Designing a minibinder against an acyl carrier protein

How does a small protein hold on to a surface crowded with negative charge? That was the problem posed by this site on an acyl carrier protein from the Agrobacterium tumefaciens complex. Aspartates and glutamates surround a few hydrophobic side chains, so a binder has to cover the greasy patch while accommodating acids that are costly to strip of water. All structures and effects here came from computer prediction, and real binding may differ.

The target sequence was: MADNNVFERIKNTMVNCQQFPADLITADATIEILGGDSLDDIELSLLLEEEFNIDIHDGTFDVNTPISDIAKAIEGIIANG

The starting design, a helical minibinder of 72 residues, was: PSDEEVEAEIRKLLRDLLLFRRGELSREEMEEILEEAERFQEEVEEEGVDEDLSEALSRAIPRIKRHLEAAQ

Predicted complex (target, then binder):
């Protein structure tokens, strides 16, 4: 089961820094569904690198990646780092 | 400019925007960065690069403008 703390931190980042609507950020949501684009995707990767103090490689996630899967990818990077 | 240089510029622009939103860059500094980005975009259009990178750069500029307007 994904760490709920990581998911919540991603959600807070998307709300506070990118102005996405909090009520629509669910586990199955994607940047595309929320109305974002590839630029929002790049911005989120930079924000999450700072939030979690990690390096996120190009292609780790994209506009079609469910938020829960982004959380799992972040958890994986933290666990291996 | 190469594809790698355009991608680096896009990441730099977004990083500078984040600094601006945190109050670590002044509005004046961000406006100068935007002007440089617009000139860089003209060079990209003249020399040509990967279409996806060109489109990403063309979307970054209006996004910066929207954040400058929101900060007023």
């Amino acid at each position: 089961m994904a760490d709920n703390n990581v998911f919540e931190r991603i959600k807070n980042t998307m709300v506070n820094c990118q102005q996405f609507p909090a009520d629509l950020i669910t586990a199955d949501a994607t940047i595309e569904i929320l109305g974002g684009d590839s630029l929002d995707d790049i911005e989120l990767s930079l924000l999450l690198e700072e939030e979690f103090n990690i390096d996120i490689h190009d292609g780790t996630f994209d506009v079609n990646t469910p938020i829960s899967d982004i959380a799992k990818a972040i958890e994986g990077i933290i666990a291996n780092g | 400019p190469s594809d790698e240089e355009v991608e680096a510029e896009i990441r730099k622009l977004l990083r500078d925007l984040l600094l601006f939103r945190r109050g670590e860059l002044s509005r004046e500094e961000m406006e100068e960065i935007l002007e440089e980005a617009e000139r860089f975009q003209e060079e990209v259009e003249e020399e040509g690069v990967d279409e996806d990178l060109s489109e990403a750069l063309s979307r970054a500029i209006p996004r910066i403008k929207r954040h400058l307007e929101a900060a007023q």

On the target, the hydrophobic patch comprised L39, I42, L46 and L47, with the acids D37, D40, E43, E49, E50 and D58 around it. The binder approached with its first and third helices, using I10, L14, L18 and A60 for packing and R11, R22, R59 and R63 for salt bridges. Each candidate was built from and compared with the best design up to that point, which we will call the template.

1. We begin with I to V at binder position 33, which was predicted to leave binding about the same. This position lay on the second helix, and neither side chain made steady contact with the target. Binder R11 picked up packing against target L46, but the starting design remained the template.

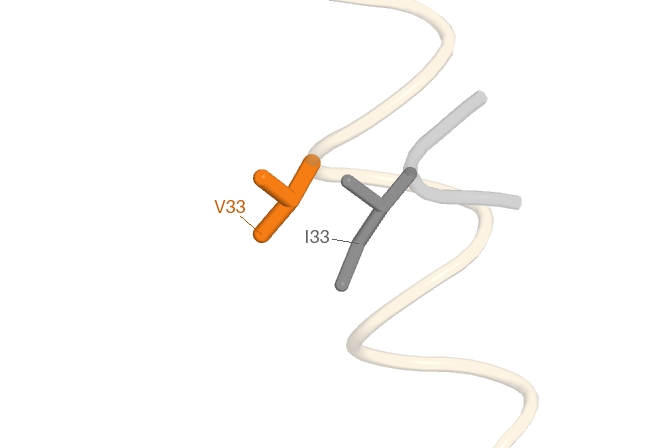
I to V at binder position 33, with the old side chain gray and the new one orange; target residues, blue in these close-ups, are too distant to appear. Dashes in these pictures mark polar contacts in a single prediction; the text counts only contacts that most of the models share.

2. Two changes on the first helix, I to M at position 10 and R to L at 21, were predicted to weaken binding. Binder I10 had rested against target I42, while R21 had only grazed C17, Q19 and E43. The candidate could not be placed reliably on the target and was dropped. Leucine may have suited those polar neighbors poorly, though the methionine could also have been responsible.

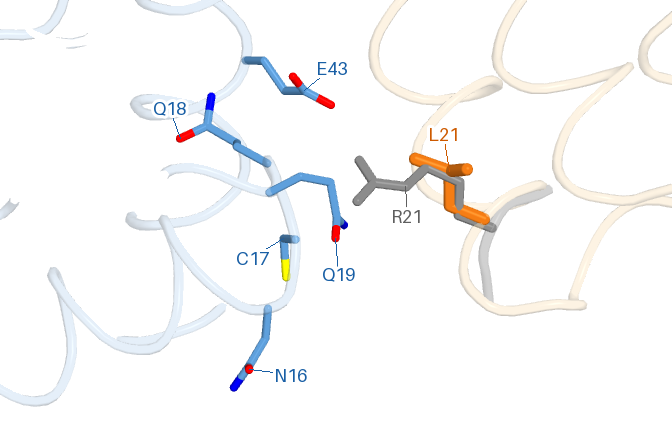
R to L at position 21, laid onto the template's pose, with target N16, C17, Q18, Q19 and E43.

3. Changing R to W at position 15, R to L at 59 and R to E at 63 weakened predicted binding. Binder R15 had brushed target L46 and E49, R59 had paired with D37, and R63 with D40 and E43. No dependable pose emerged. Removing three positive charges and adding a negative one plausibly worked against this acidic surface, and the template stood.

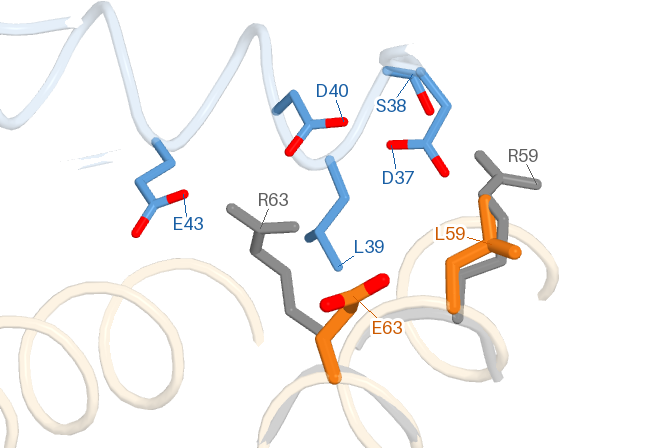
R to E at 63 and R to L at 59, laid onto the template's pose, with target D37, S38, L39, D40 and E43.

4. With R to H at position 63 alone, little difference in binding was expected. Arginine had lain against target L39 and formed salt bridges with D40 and E43. Histidine made only a hydrogen bond to E43, and binder L18 lost its packing on target L47. The contacts do not explain why these losses cost so little. The change was not kept.

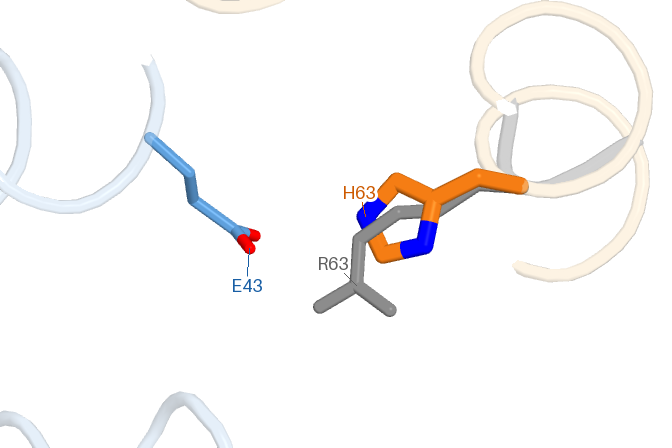
R to H at position 63, with the old binder laid onto the new pose, beside target E43.

5. A to Q at position 56, on the third helix, was predicted to strengthen binding greatly. Alanine had scarcely reached target L39, whereas the longer glutamine made a hydrogen bond to S38. Binder R59 also gained packing on target L39. An uncharged amide can pair with a serine hydroxyl without repelling nearby acids, which probably helped anchor this helix. This candidate became the template.

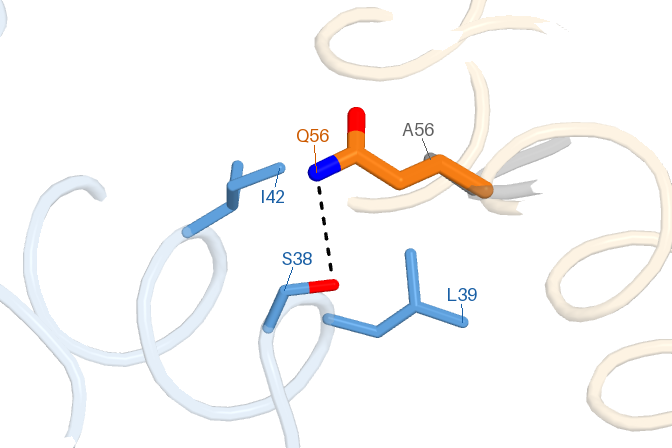
A to Q at position 56, with target S38, L39 and I42.

6. For Q to Y at position 56 together with A to R at 60, the prediction was much weaker binding. Binder Q56 had supplied the hydrogen bond to target S38, and A60 had sat against L39. With no trustworthy pose, we can only suspect that a rigid ring and a long charged side chain fitted this corner badly. Both were discarded.

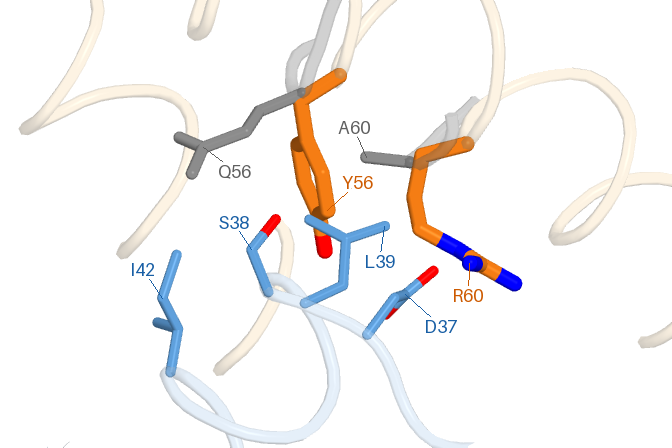
Q to Y at 56 and A to R at 60, laid onto the template's pose, with target D37, S38, L39 and I42.

7. R to K at position 21 left predicted binding essentially unchanged. In the current template, binder R21 formed a salt bridge with target E43 and a hydrogen bond to the backbone of C17. Lysine preserved only the salt bridge, while binder Q56 added packing against target S38. Either positive side chain seemed adequate, and the template kept its arginine.

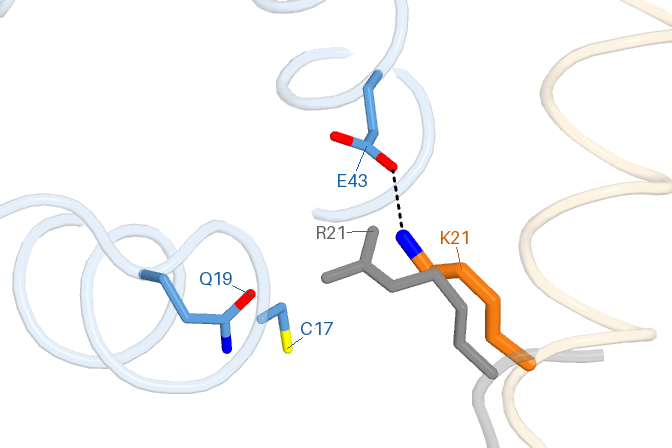
R to K at position 21, with target C17, Q19 and E43.

8. Q to Y at position 56, this time with R to N at 63, was predicted to weaken binding severely. In the template, binder Q56 bonded to target S38, and R63 engaged D37, D40 and E43 while covering L39. This candidate had no credible pose and was set aside. Tyrosine was shared with candidate 6, making it a suspect, but a short, neutral asparagine was also unlikely to replace those salt bridges.

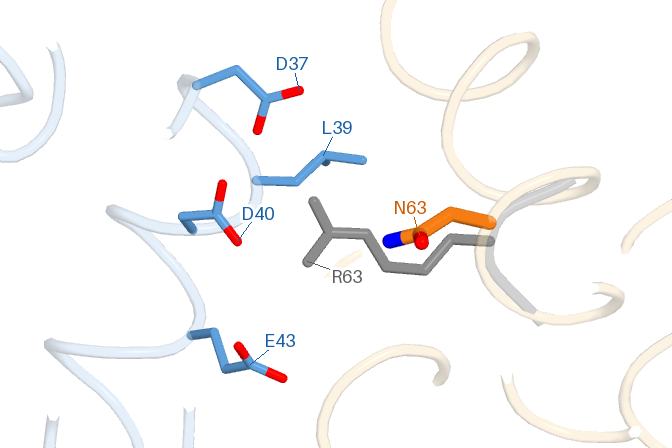
R to N at position 63, laid onto the template's pose, with target D37, L39, D40 and E43.

9. L to M at position 14 and D to H at 52 were together predicted to strengthen binding. Methionine packed on target L39 and I42, as leucine had, and histidine just reached S38, where aspartate had made no steady contact. Binder R11 gained a hydrogen bond to target S45, and Q56 packed against S38. Meanwhile, binder R21 lost its bond to target C17, R59 its packing on L39, and R63 its bridge to E43. A more flexible side chain at 14 or one less negative charge might explain the gain. Both changes entered the template.

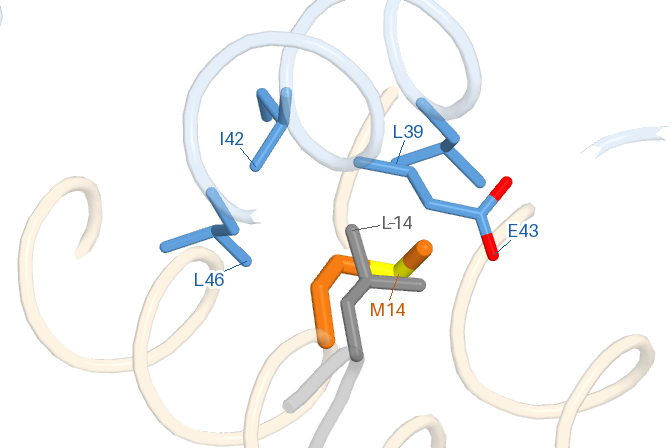
L to M at position 14, with target L39, I42, E43 and L46.

10. Weaker binding was predicted for L to I at position 18, R to G at 59 and R to K at 63. Isoleucine kept leucine's packing on target E43, L46 and L47. Glycine gave up a salt bridge to D37, and lysine held D40 and L39 but also let go of D37. Binder R21 regained its bond to target C17, while R11 lost its bond to S45. Leaving D37 without either partner may have been the cost, and the candidate went no further.

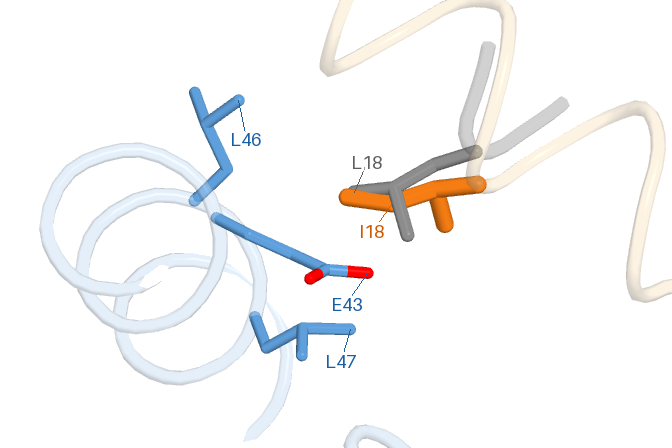
L to I at position 18, with target E43, L46 and L47.

11. K to Y at position 12, paired with A to L at 60, was also predicted to weaken binding. Neither residue at 12 steadily touched the target. Leucine at 60 lay against target L39, as alanine had, and binder M14 gained packing on target E43. These contacts offered no clear cause, although the binder did lose a positive charge. The template stayed as it was.

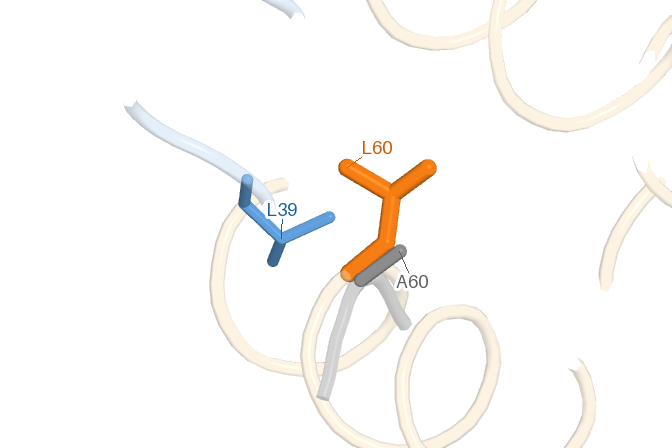
A to L at position 60, with target L39.

12. On its own, R to G at position 59 had no appreciable effect on predicted binding. Arginine's salt bridge to target D37 vanished, leaving glycine in faint contact with L39, while binder R21 gained hydrogen bonds to target Q19 and the C17 backbone. The bridge appeared dispensable, perhaps because R63 also reached D37. The change was not adopted here.

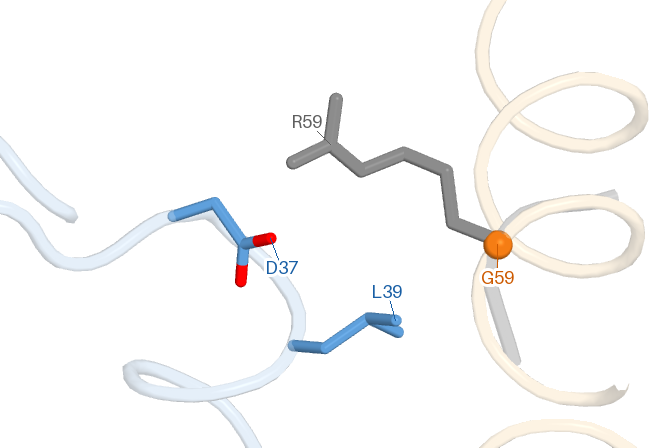
R to G at position 59, with target D37 and L39.

13. Combining L to I at position 18, R to K at 21 and R to G at 59 strengthened predicted binding. Isoleucine again covered target E43, L46 and L47. Lysine kept the E43 salt bridge and added a hydrogen bond to the C17 backbone. Glycine surrendered its position's bridge to D37, and binder R11 lost contact with target S45 and L46. Compared with candidate 10, this one retained R63 and carried K21, so either difference could have mattered. No single change could take the credit, and all three went into the template.

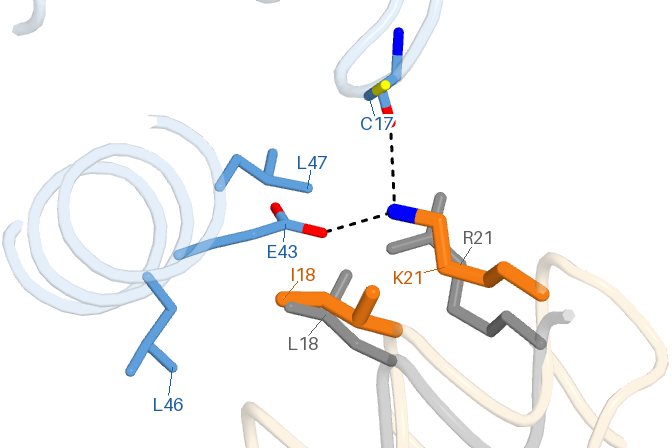
L to I at 18 and R to K at 21, with target C17, E43, L46 and L47.

14. I to L at position 10, R to K at 11 and R to E at 63 were predicted to weaken binding sharply. Leucine packed on target I42, which isoleucine had only skimmed, and position 11 switched its salt bridge from E49 to D58. Binder K21 lost its bond to target C17. Glutamate at 63 made no steady contact, forfeiting arginine's hold on D37, D40 and L39. Repulsion from those acids was the likeliest explanation, though it was not isolated. None of the changes was retained.

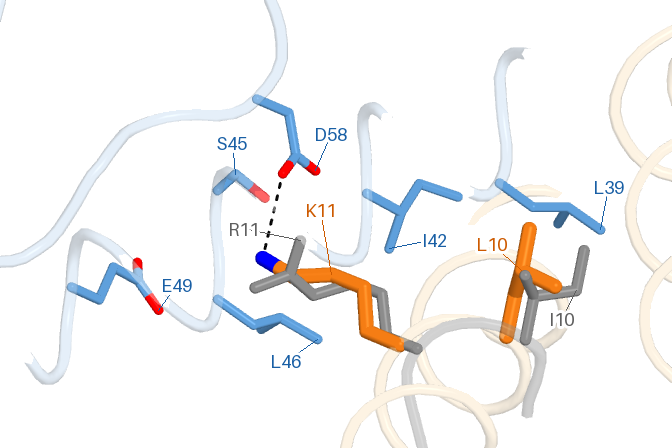
R to K at 11 and I to L at 10, with target L39, I42, S45, L46, E49 and D58.

15. The prediction for F to M at position 20 with E to R at 24 was weaker binding. These binder positions, on the first helix and the following loop, made no steady target contact before or after, so the interface did not explain the result. Adding positive charge was evidently no guarantee of a gain, and the template was kept.

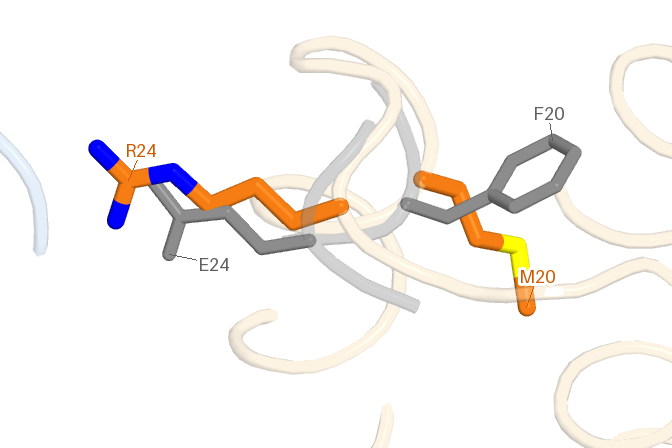
F to M at 20 and E to R at 24, with no target residue near enough to draw.

16. A to L at position 60, now alone, was predicted to leave binding much as it was. Both side chains packed on target L39, and binder M14 gained contact with target L46. This tolerance pointed toward the change at 12 as the trouble in candidate 11, although the templates differed. Alanine stayed.

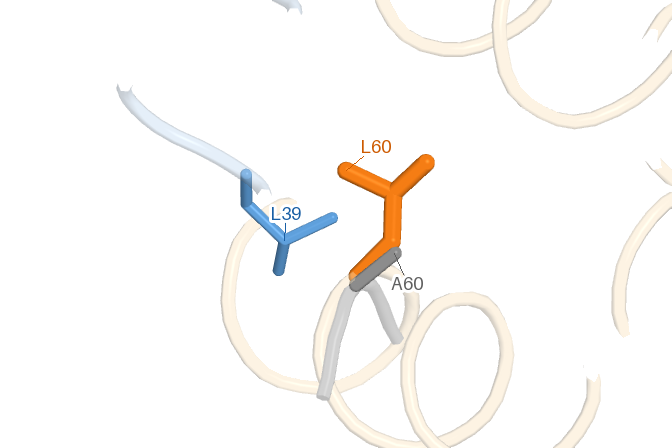
A to L at position 60, with target L39.

The best design overall was candidate 13, with a confidently modelled interface and much stronger predicted binding than the start. It carried M14, I18, K21, H52, Q56 and G59.

Its sequence was: PSDEEVEAEIRKLMRDLILFKRGELSREEMEEILEEAERFQEEVEEEGVDEHLSEQLSGAIPRIKRHLEAAQ

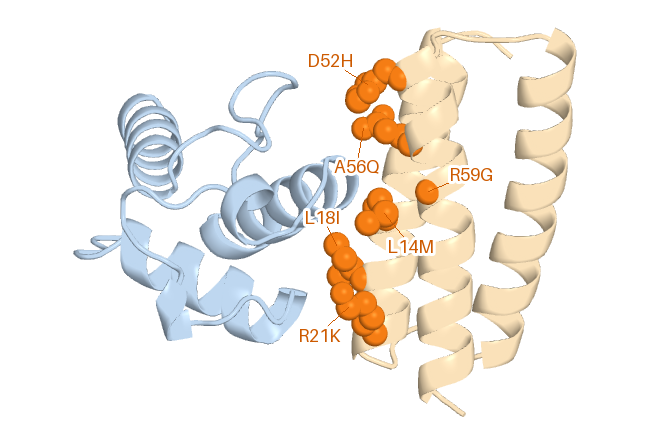
The final complex, with the target pale blue, the binder pale orange and side chains that differ from the start as orange spheres.

So what did this target want? The predictions favored a hydrophobic center, with binder M14 on target L39 and I42, I18 on L46 and L47, and alanine at 60 against L39, where leucine was tolerated but added nothing. Beside that center they favored glutamine at 56, hydrogen-bonded to target S38, the only change to bring a large predicted gain by itself.

Around the rim, the favored design placed positive side chains opposite target acids: R11 with E49, K21 with E43, R22 with E50, and R63 with D37 and D40. Not every salt bridge was needed, since arginine at 59 could go and histidine at 63 was tolerated in the starting design. The choices to avoid, each seen only alongside other changes, were glutamate at 63, tyrosine at 56, arginine at 60, leucine at 21, and any combination that left target D37 without a positive partner.